The target is the DNA repair protein RadC from Gammaproteobacteria.

Target sequence: MPTISDADRSYKLPARPSADQIISLAGDILAGRYSAGAQVSSPDTAMKLLQLRIGDSSREVFHALFLDNRHRIIHEETLFQGTINSAPVFPREVARAALRCNAAACIVSHVHPSGDAEPSQADINITAELKTVLQLIDVRLLDHVVVSRIQAISMASRGLM

Starting minibinder: MSKRMRKGYELYKNGIKINPEQKKKRLDSLEEKQKASGNKELAELIKEAREDYDEYMAEFGNQ

In silico complex, binder last:
Amino acid sequence: MPTISDADRSYKLPARPSADQIISLAGDILAGRYSAGAQVSSPDTAMKLLQLRIGDSSREVFHALFLDNRHRIIHEETLFQGTINSAPVFPREVARAALRCNAAACIVSHVHPSGDAEPSQADINITAELKTVLQLIDVRLLDHVVVSRIQAISMASRGLM
Amino acid sequence: MSKRMRKGYELYKNGIKINPEQKKKRLDSLEEKQKASGNKELAELIKEAREDYDEYMAEFGNQ
Repeated sequence: MPTISDADRSYKLPARPSADQIISLAGDILAGRYSAGAQVSSPDTAMKLLQLRIGDSSREVFHALFLDNRHRIIHEETLFQGTINSAPVFPREVARAALRCNAAACIVSHVHPSGDAEPSQADINITAELKTVLQLIDVRLLDHVVVSRIQAISMASRGLM
Repeated sequence: MSKRMRKGYELYKNGIKINPEQKKKRLDSLEEKQKASGNKELAELIKEAREDYDEYMAEFGNQ
């Protein structure tokens, strides 16, 4: 089985990989860069990873990156999945995951599978609620990134949170 | 132990080095803070996270 190196990490790749396998590997490489060595220092770095993780989903997916105090990824998890029209987001489940992995901060994201990535009023409302709940447990909500197949938009960069 | 708890603990084992005393202290402080503020639902959530951690330490802490 062939391998691909990135710095001191090695990743296995099938001899005849599908496009989905290549995309998944790219996400794993980016996540590896930000877990032990590099930090998530800008919206652009988070958006690239999140686009690879959920950008091509045919269903609503809500995905979180959990970070330590140095903004390195310590855990990531898809917390909610739904139909094409909605996925329920429960702030207490996001908080539970953050406590379980001992996160200091997080970046949340979700996909608009049938539309553009422009944040909705519902997105703004849930982001404010998440921020409030996570602050009560000393977890900083750094960003909410809305993705589609072709774009990603940082709500923090837009001044929406 | 549920699959949800096992998955979280496997990530904990696989390279996230967390000082056990520091994590316990953090969770205890957060729980007391939420109880004092009247946030009963959030205090219960923090207690559950503490119980998950105690279960992990009982199973793996002497390995």

Nothing here is measured; every structure and every effect on binding is a prediction.

Round 1. In the presence of L30I+L45Y, predicted binding appears diminished. On binder helix 3, Leu45 rests against the target's Arg92, Ala95, Arg96 and Leu99. Tyrosine reaches target Val133 but gives up Arg96 and Leu99, so the ring may fit this patch poorly. On helix 2, Ile30 keeps the leucine's contact with target Ile137. The starting design remains the template.

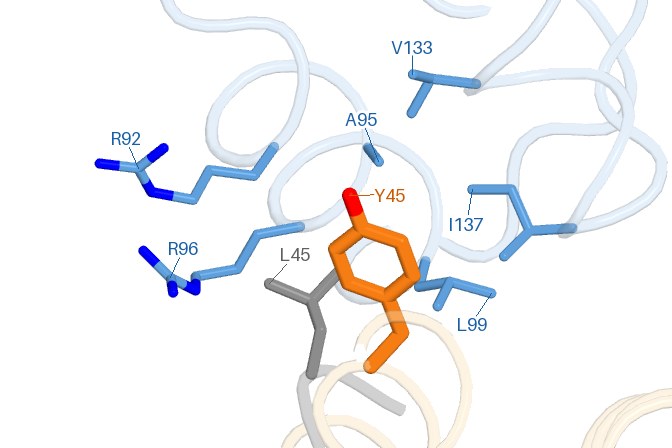
L45Y, with the old side chain in gray, the new one in orange, and target residues including Arg92, Arg96, Leu99 and Val133 in blue. Here and below, any dashes link polar atoms that lie close in one sampled model; the text goes by what most predictions agree on, which may be fewer bonds.

Round 2. After K23R+K33R, the binder is predicted to hold the target more tightly than the template does. Both edits sit on helix 2. Lys23 hydrogen-bonds to the backbone of target Arg100, whereas Arg23 bonds to that of Leu99 and lies against Arg100. Binder Arg33 keeps the salt bridge to target Asp138 and adds a bond to the Leu136 backbone. Arginine's broad head, rich in hydrogen-bond donors, may help at either site. This variant becomes the template.

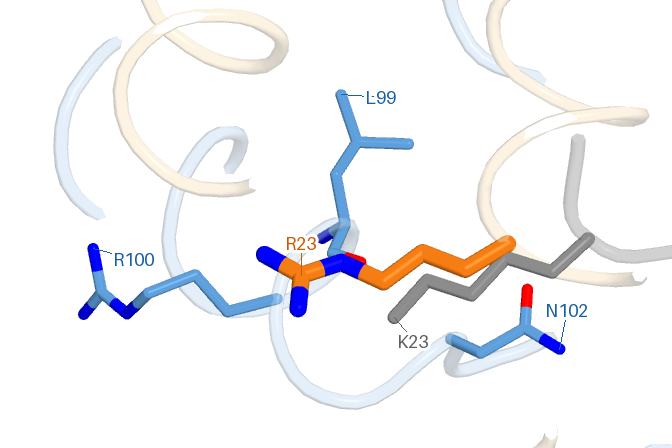
K23R beside target Leu99, Arg100 and Asn102.

Round 3. Following R23E+D52N, modelled binding is greatly reduced, and the binder docks differently. Glu23 cannot donate the arginine's hydrogen bond and only grazes target Asn102. On helix 3, replacing Asp52 with neutral asparagine removes salt bridges to target Arg96 and Arg100. Two helices lose an attachment at once, which could account for the new pose.

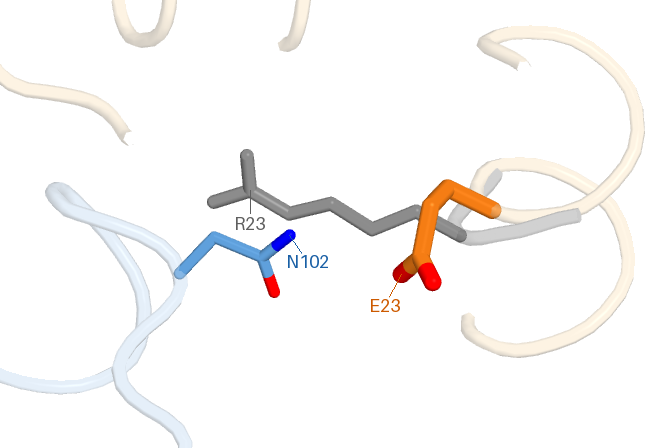
R23E near target Asn102, with the old binder laid onto the new pose.

Round 4, I16D+R33S: predicted binding deteriorates versus the template. The binder's loop residue Ile16 leans on target Ile74, but aspartate finds no lasting partner. Ser33 is probably too short to reach target Leu136 and Asp138. The pose shifts, and either loss could be responsible.

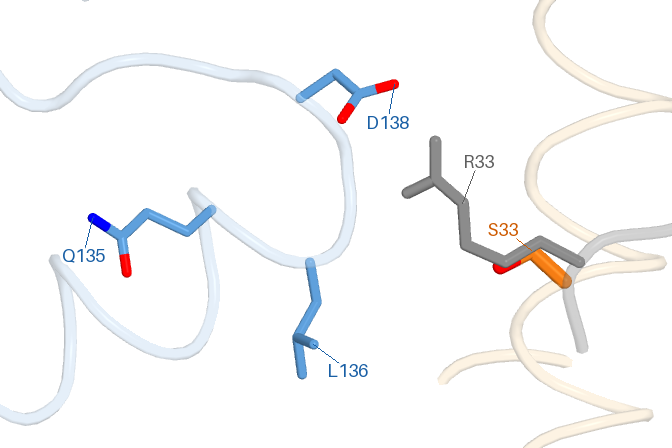
R33S with target Gln135, Leu136 and Asp138.

Round 5. In the presence of R33A+N39P+E41N, computed binding appears sharply diminished. Ala33 gives up the arginine's links to target Leu136 and Asp138. In the following binder loop, Pro39 meets target Leu136 more fully than asparagine does, while position 41 on helix 3 leaves that leucine and just brushes target Arg92. The proline contact seems insufficient to offset these losses.

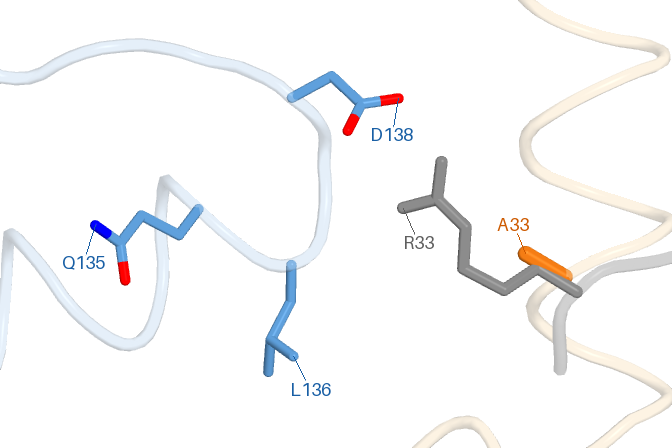
R33A alongside target Gln135, Leu136 and Asp138.

Round 6. After R23F+N39G+E48D, the binder is expected to hold on about as tightly as the template does, in a shifted pose. Phe23 loses the arginine's hydrogen bond but covers target Leu99 and Arg100, suggesting that a large packing surface can substitute. On helix 3, Asp48 preserves the glutamate's salt bridge to target Arg92, and Gly39 sheds only a faint contact with target Leu136. The edits are not carried forward.

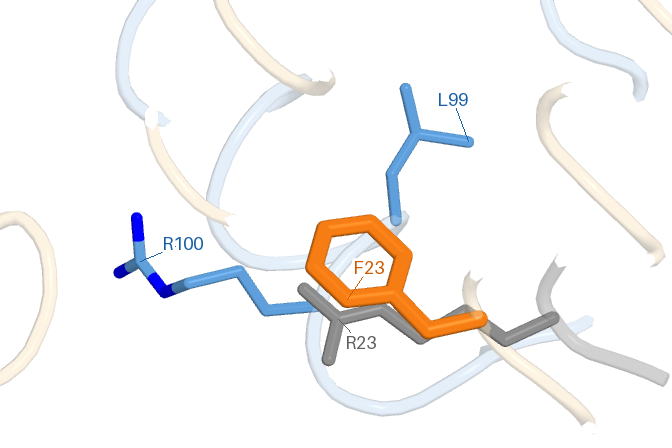
R23F next to target Leu99 and Arg100.

Round 7. Following I16E+R26Y, predicted binding is reduced. From binder helix 2, Arg26 hydrogen-bonds to target Asn102 and to the backbone of Ala103 and Ile137. Tyrosine stays against target Leu99 but retains only the Ile137 bond, presumably because a hydroxyl cannot span the same network. Binder Glu16 trades packing against target Ile74 for a place near Asp68, where like charges may repel.

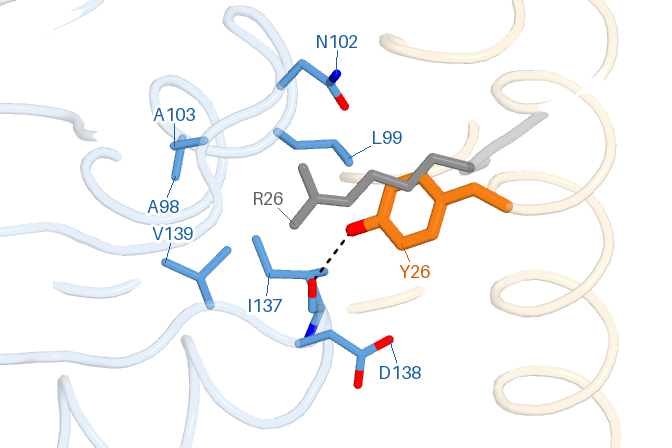
R26Y among target Leu99, Asn102, Ala103 and Ile137.

Round 8, R33L+E48I: modelled binding deteriorates severely versus the template. The nonpolar replacements remove salt bridges from binder Arg33 to target Asp138 and from binder Glu48 to target Arg92. The binder adopts another pose, with its Leu33 against the target's Leu30 and Lys48, and its Ile48 against the target's Ile22. The charge pairs may help specify where it docks.

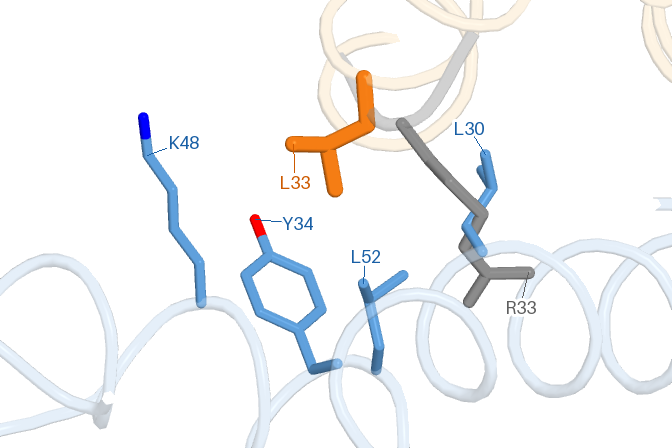
R33L with target Leu30, Tyr34, Lys48 and Leu52, the old binder superimposed on the new pose.

Round 9. In the presence of I18F+L42W, predicted binding appears diminished. On binder helix 3, Trp42 extends the leucine's contact with target Leu136 to Ala95, Val133 and Ile137. In the binder loop, however, Phe18 loses the isoleucine's contact with target Cys101, and binder Arg33 drops its backbone hydrogen bond. The bulky rings may unsettle their surroundings more than the added packing repays.

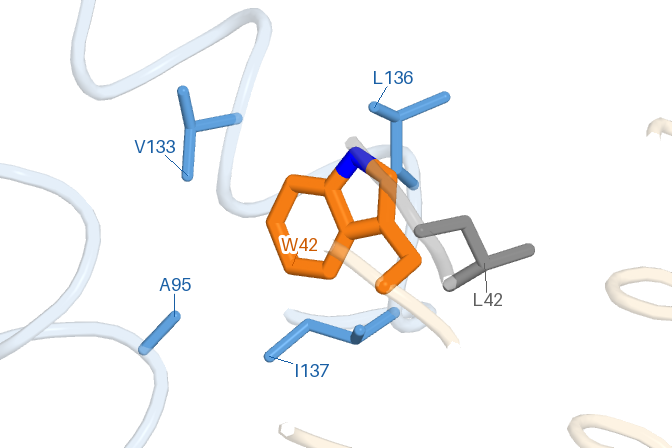
L42W with target Ala95, Val133, Leu136 and Ile137.

Round 10. After I16R+L30I, the modelled binder holds on more loosely than the template does. Arg16 still touches target Ile74 and gains hydrogen bonds to the backbone of Ser35 and Ala36, but brings its positive charge close to target Arg72. Binder Ile30 keeps target Ile137 while exchanging Leu99 for Asp138, and the pose shifts. Repulsion may be the cost, or the altered branching of L30I, an edit shared with round 1.

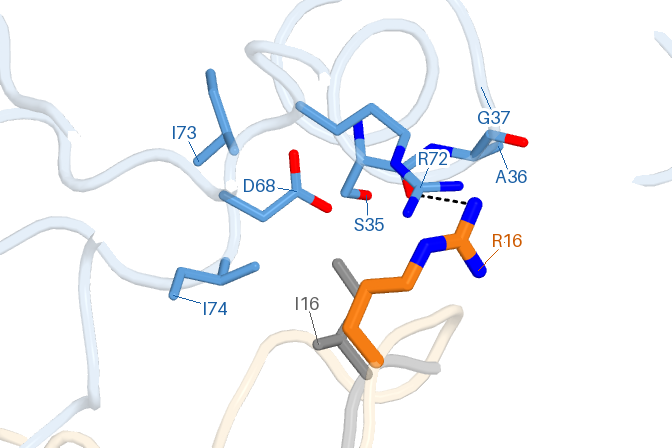
I16R amid target Ser35, Ala36, Arg72 and Ile74.

Round 11. Following R23A+R26V, predicted binding is drastically reduced. In the template, these arginines tie helix 2 to target Leu99, Asn102, Ala103 and Ile137 through hydrogen bonds that neither small side chain can make. The variant cannot be placed reliably, so its contacts are unknown, although losing those bonds is a plausible cause.

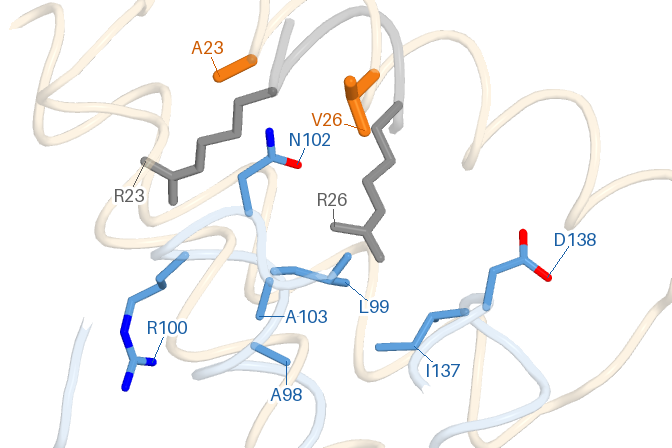
R23A+R26V laid onto the template's pose, near target Leu99, Arg100, Asn102 and Ile137.

Round 12, R33L+D52E: computed binding deteriorates versus the template. Leu33 merely skims target Leu136 and Asp138, without the arginine's polar bonds. Glu52 keeps the aspartate's charge yet loses its salt bridges to target Arg96 and Arg100, so side-chain length may matter too. The drop is smaller than in round 8, suggesting that the edit accompanying R33L influences the result.

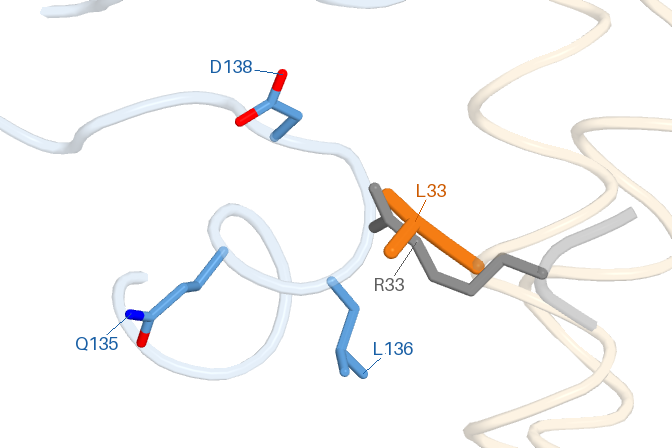
R33L near target Gln135, Leu136 and Asp138.

Round 13. In the presence of N14E+Q22E+R23A, predicted binding appears greatly diminished. On binder helix 1, Glu14 loses the asparagine's hydrogen bond to the backbone of target Ile74. On helix 2, position 22 brushes target Asn102 both before and after, while Ala23 lets go of target Leu99 and Arg100. The pose shifts. Alongside round 6, this hints that position 23 needs bulk, though the added negative charges may also hurt.

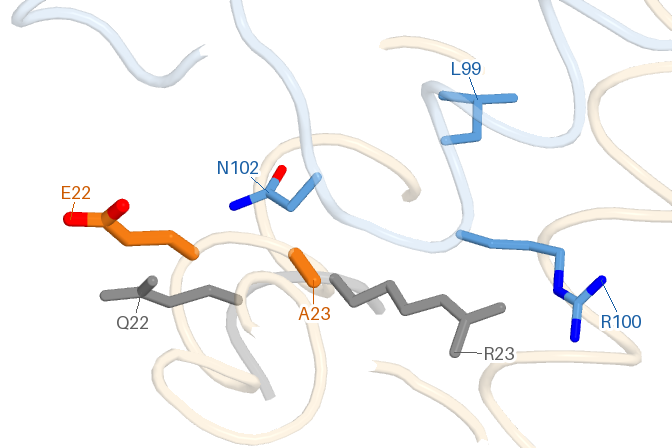
Q22E+R23A with target Leu99, Arg100 and Asn102.

Round 14. After N14L+I16Y, the predicted grip is about as tight as the template's. Leu14 gives up the bond to the backbone of target Ile74 and only grazes His75. Binder Tyr16 now bonds to that backbone and lies against both target residues, so one edit may compensate for the other. The template stays as it is.

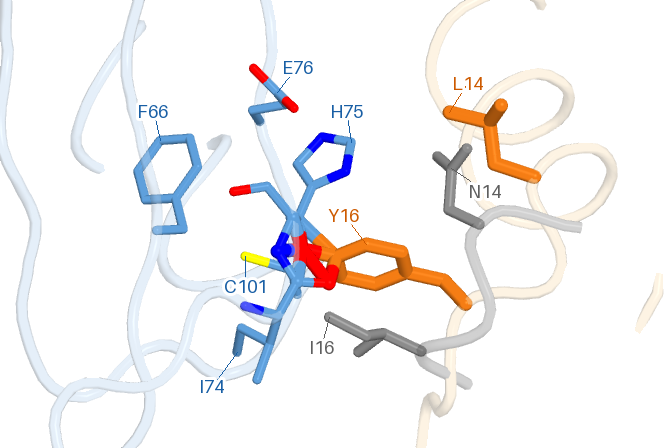
N14L+I16Y by target Ile74 and His75, with the old binder overlaid on the new pose.

Round 15. Following G8N+K17G+R50K, modelled binding is enhanced. None of the replaced residues has a steady target contact. In the binder loop, Gly17 now makes a backbone hydrogen bond to target Asp68, perhaps because glycine allows a conformation that lysine disfavors. Asn8 on helix 1 lightly touches target Ile74 and Cys101, while Lys50 on helix 3 remains unengaged. The pose shifts, bringing binder Arg4 onto target His75 and the Arg100 backbone. No single edit can be credited, and all three enter the template.

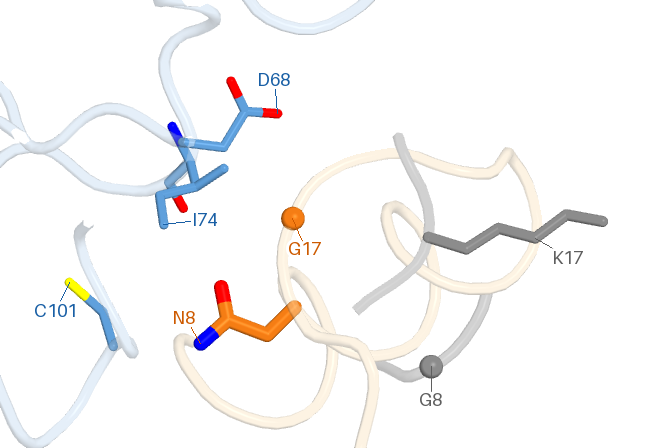
G8N+K17G with target Asp68, Ile74 and Cys101, the old binder laid onto the new pose.

Round 16, I18V+E48H: predicted binding deteriorates versus the new template. Binder Ile18 nestles against target Cys101 and Asn102, whereas the shorter valine hardly reaches Asn102. Binder Glu48 pairs with target Arg96 in this template, and histidine reduces that salt bridge to a glancing contact. Either loss may contribute, and neither edit is kept.

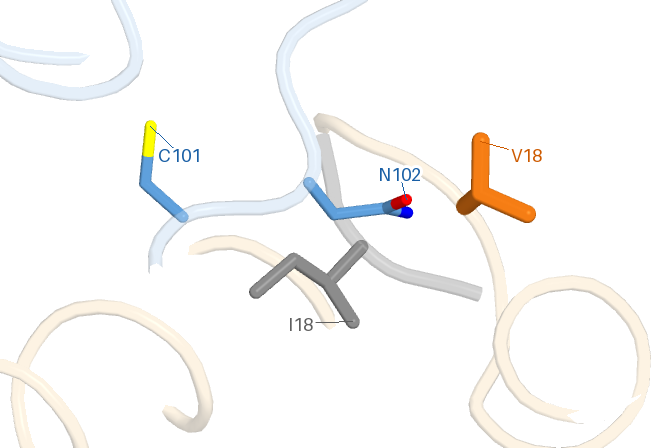
I18V beside target Cys101 and Asn102.

The best design is the round 15 template, carrying G8N+K17G+K23R+K33R+R50K. It is predicted to bind far better than the start, and its interface is modelled with confidence.

Final sequence: MSKRMRKNYELYKNGIGINPEQRKKRLDSLEERQKASGNKELAELIKEAKEDYDEYMAEFGNQ

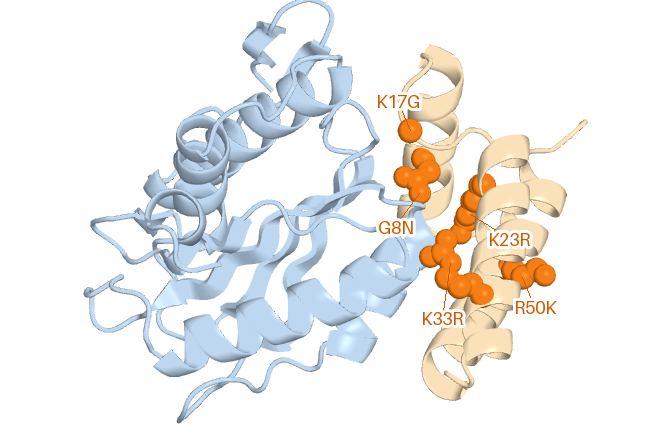
The whole final complex, with the target pale blue, the binder pale orange and the side chains that differ from the start as orange spheres.

The predictions favor a binder whose helix 2 offers arginines to the target's backbone and to its Asp138. Because edits always come in groups, each positional preference is an inference. Binder Arg26 bonds to target Asn102 and the backbone of Ala103, Ile137 and Asp138, and binder Arg33 forms a salt bridge with that aspartate. Binder Arg23 engages the backbone of target Leu99 and Arg100, although phenylalanine seems tolerated in its place.

On helix 3, the favored pattern is leucine packing flanked by acids. Binder Leu42 covers target Leu136 and Ile137, while binder Leu45 lies against target Arg92 and Arg96, which pair with binder Glu41 and Glu48. Aspartate appears acceptable at binder position 48 and preferred at 52. In the loop after helix 1, the models favor isoleucine or tyrosine at 16, glycine at 17 to approach target Asp68, and isoleucine at 18.

The predictions disfavor a charge at binder position 16, alanine or glutamate at 23, replacement of Arg26 or Arg33, and loss of the acid at 48. They also give no support to isoleucine at 30 or to large aromatic rings at 18, 42 and 45, even where a ring reaches more of the target.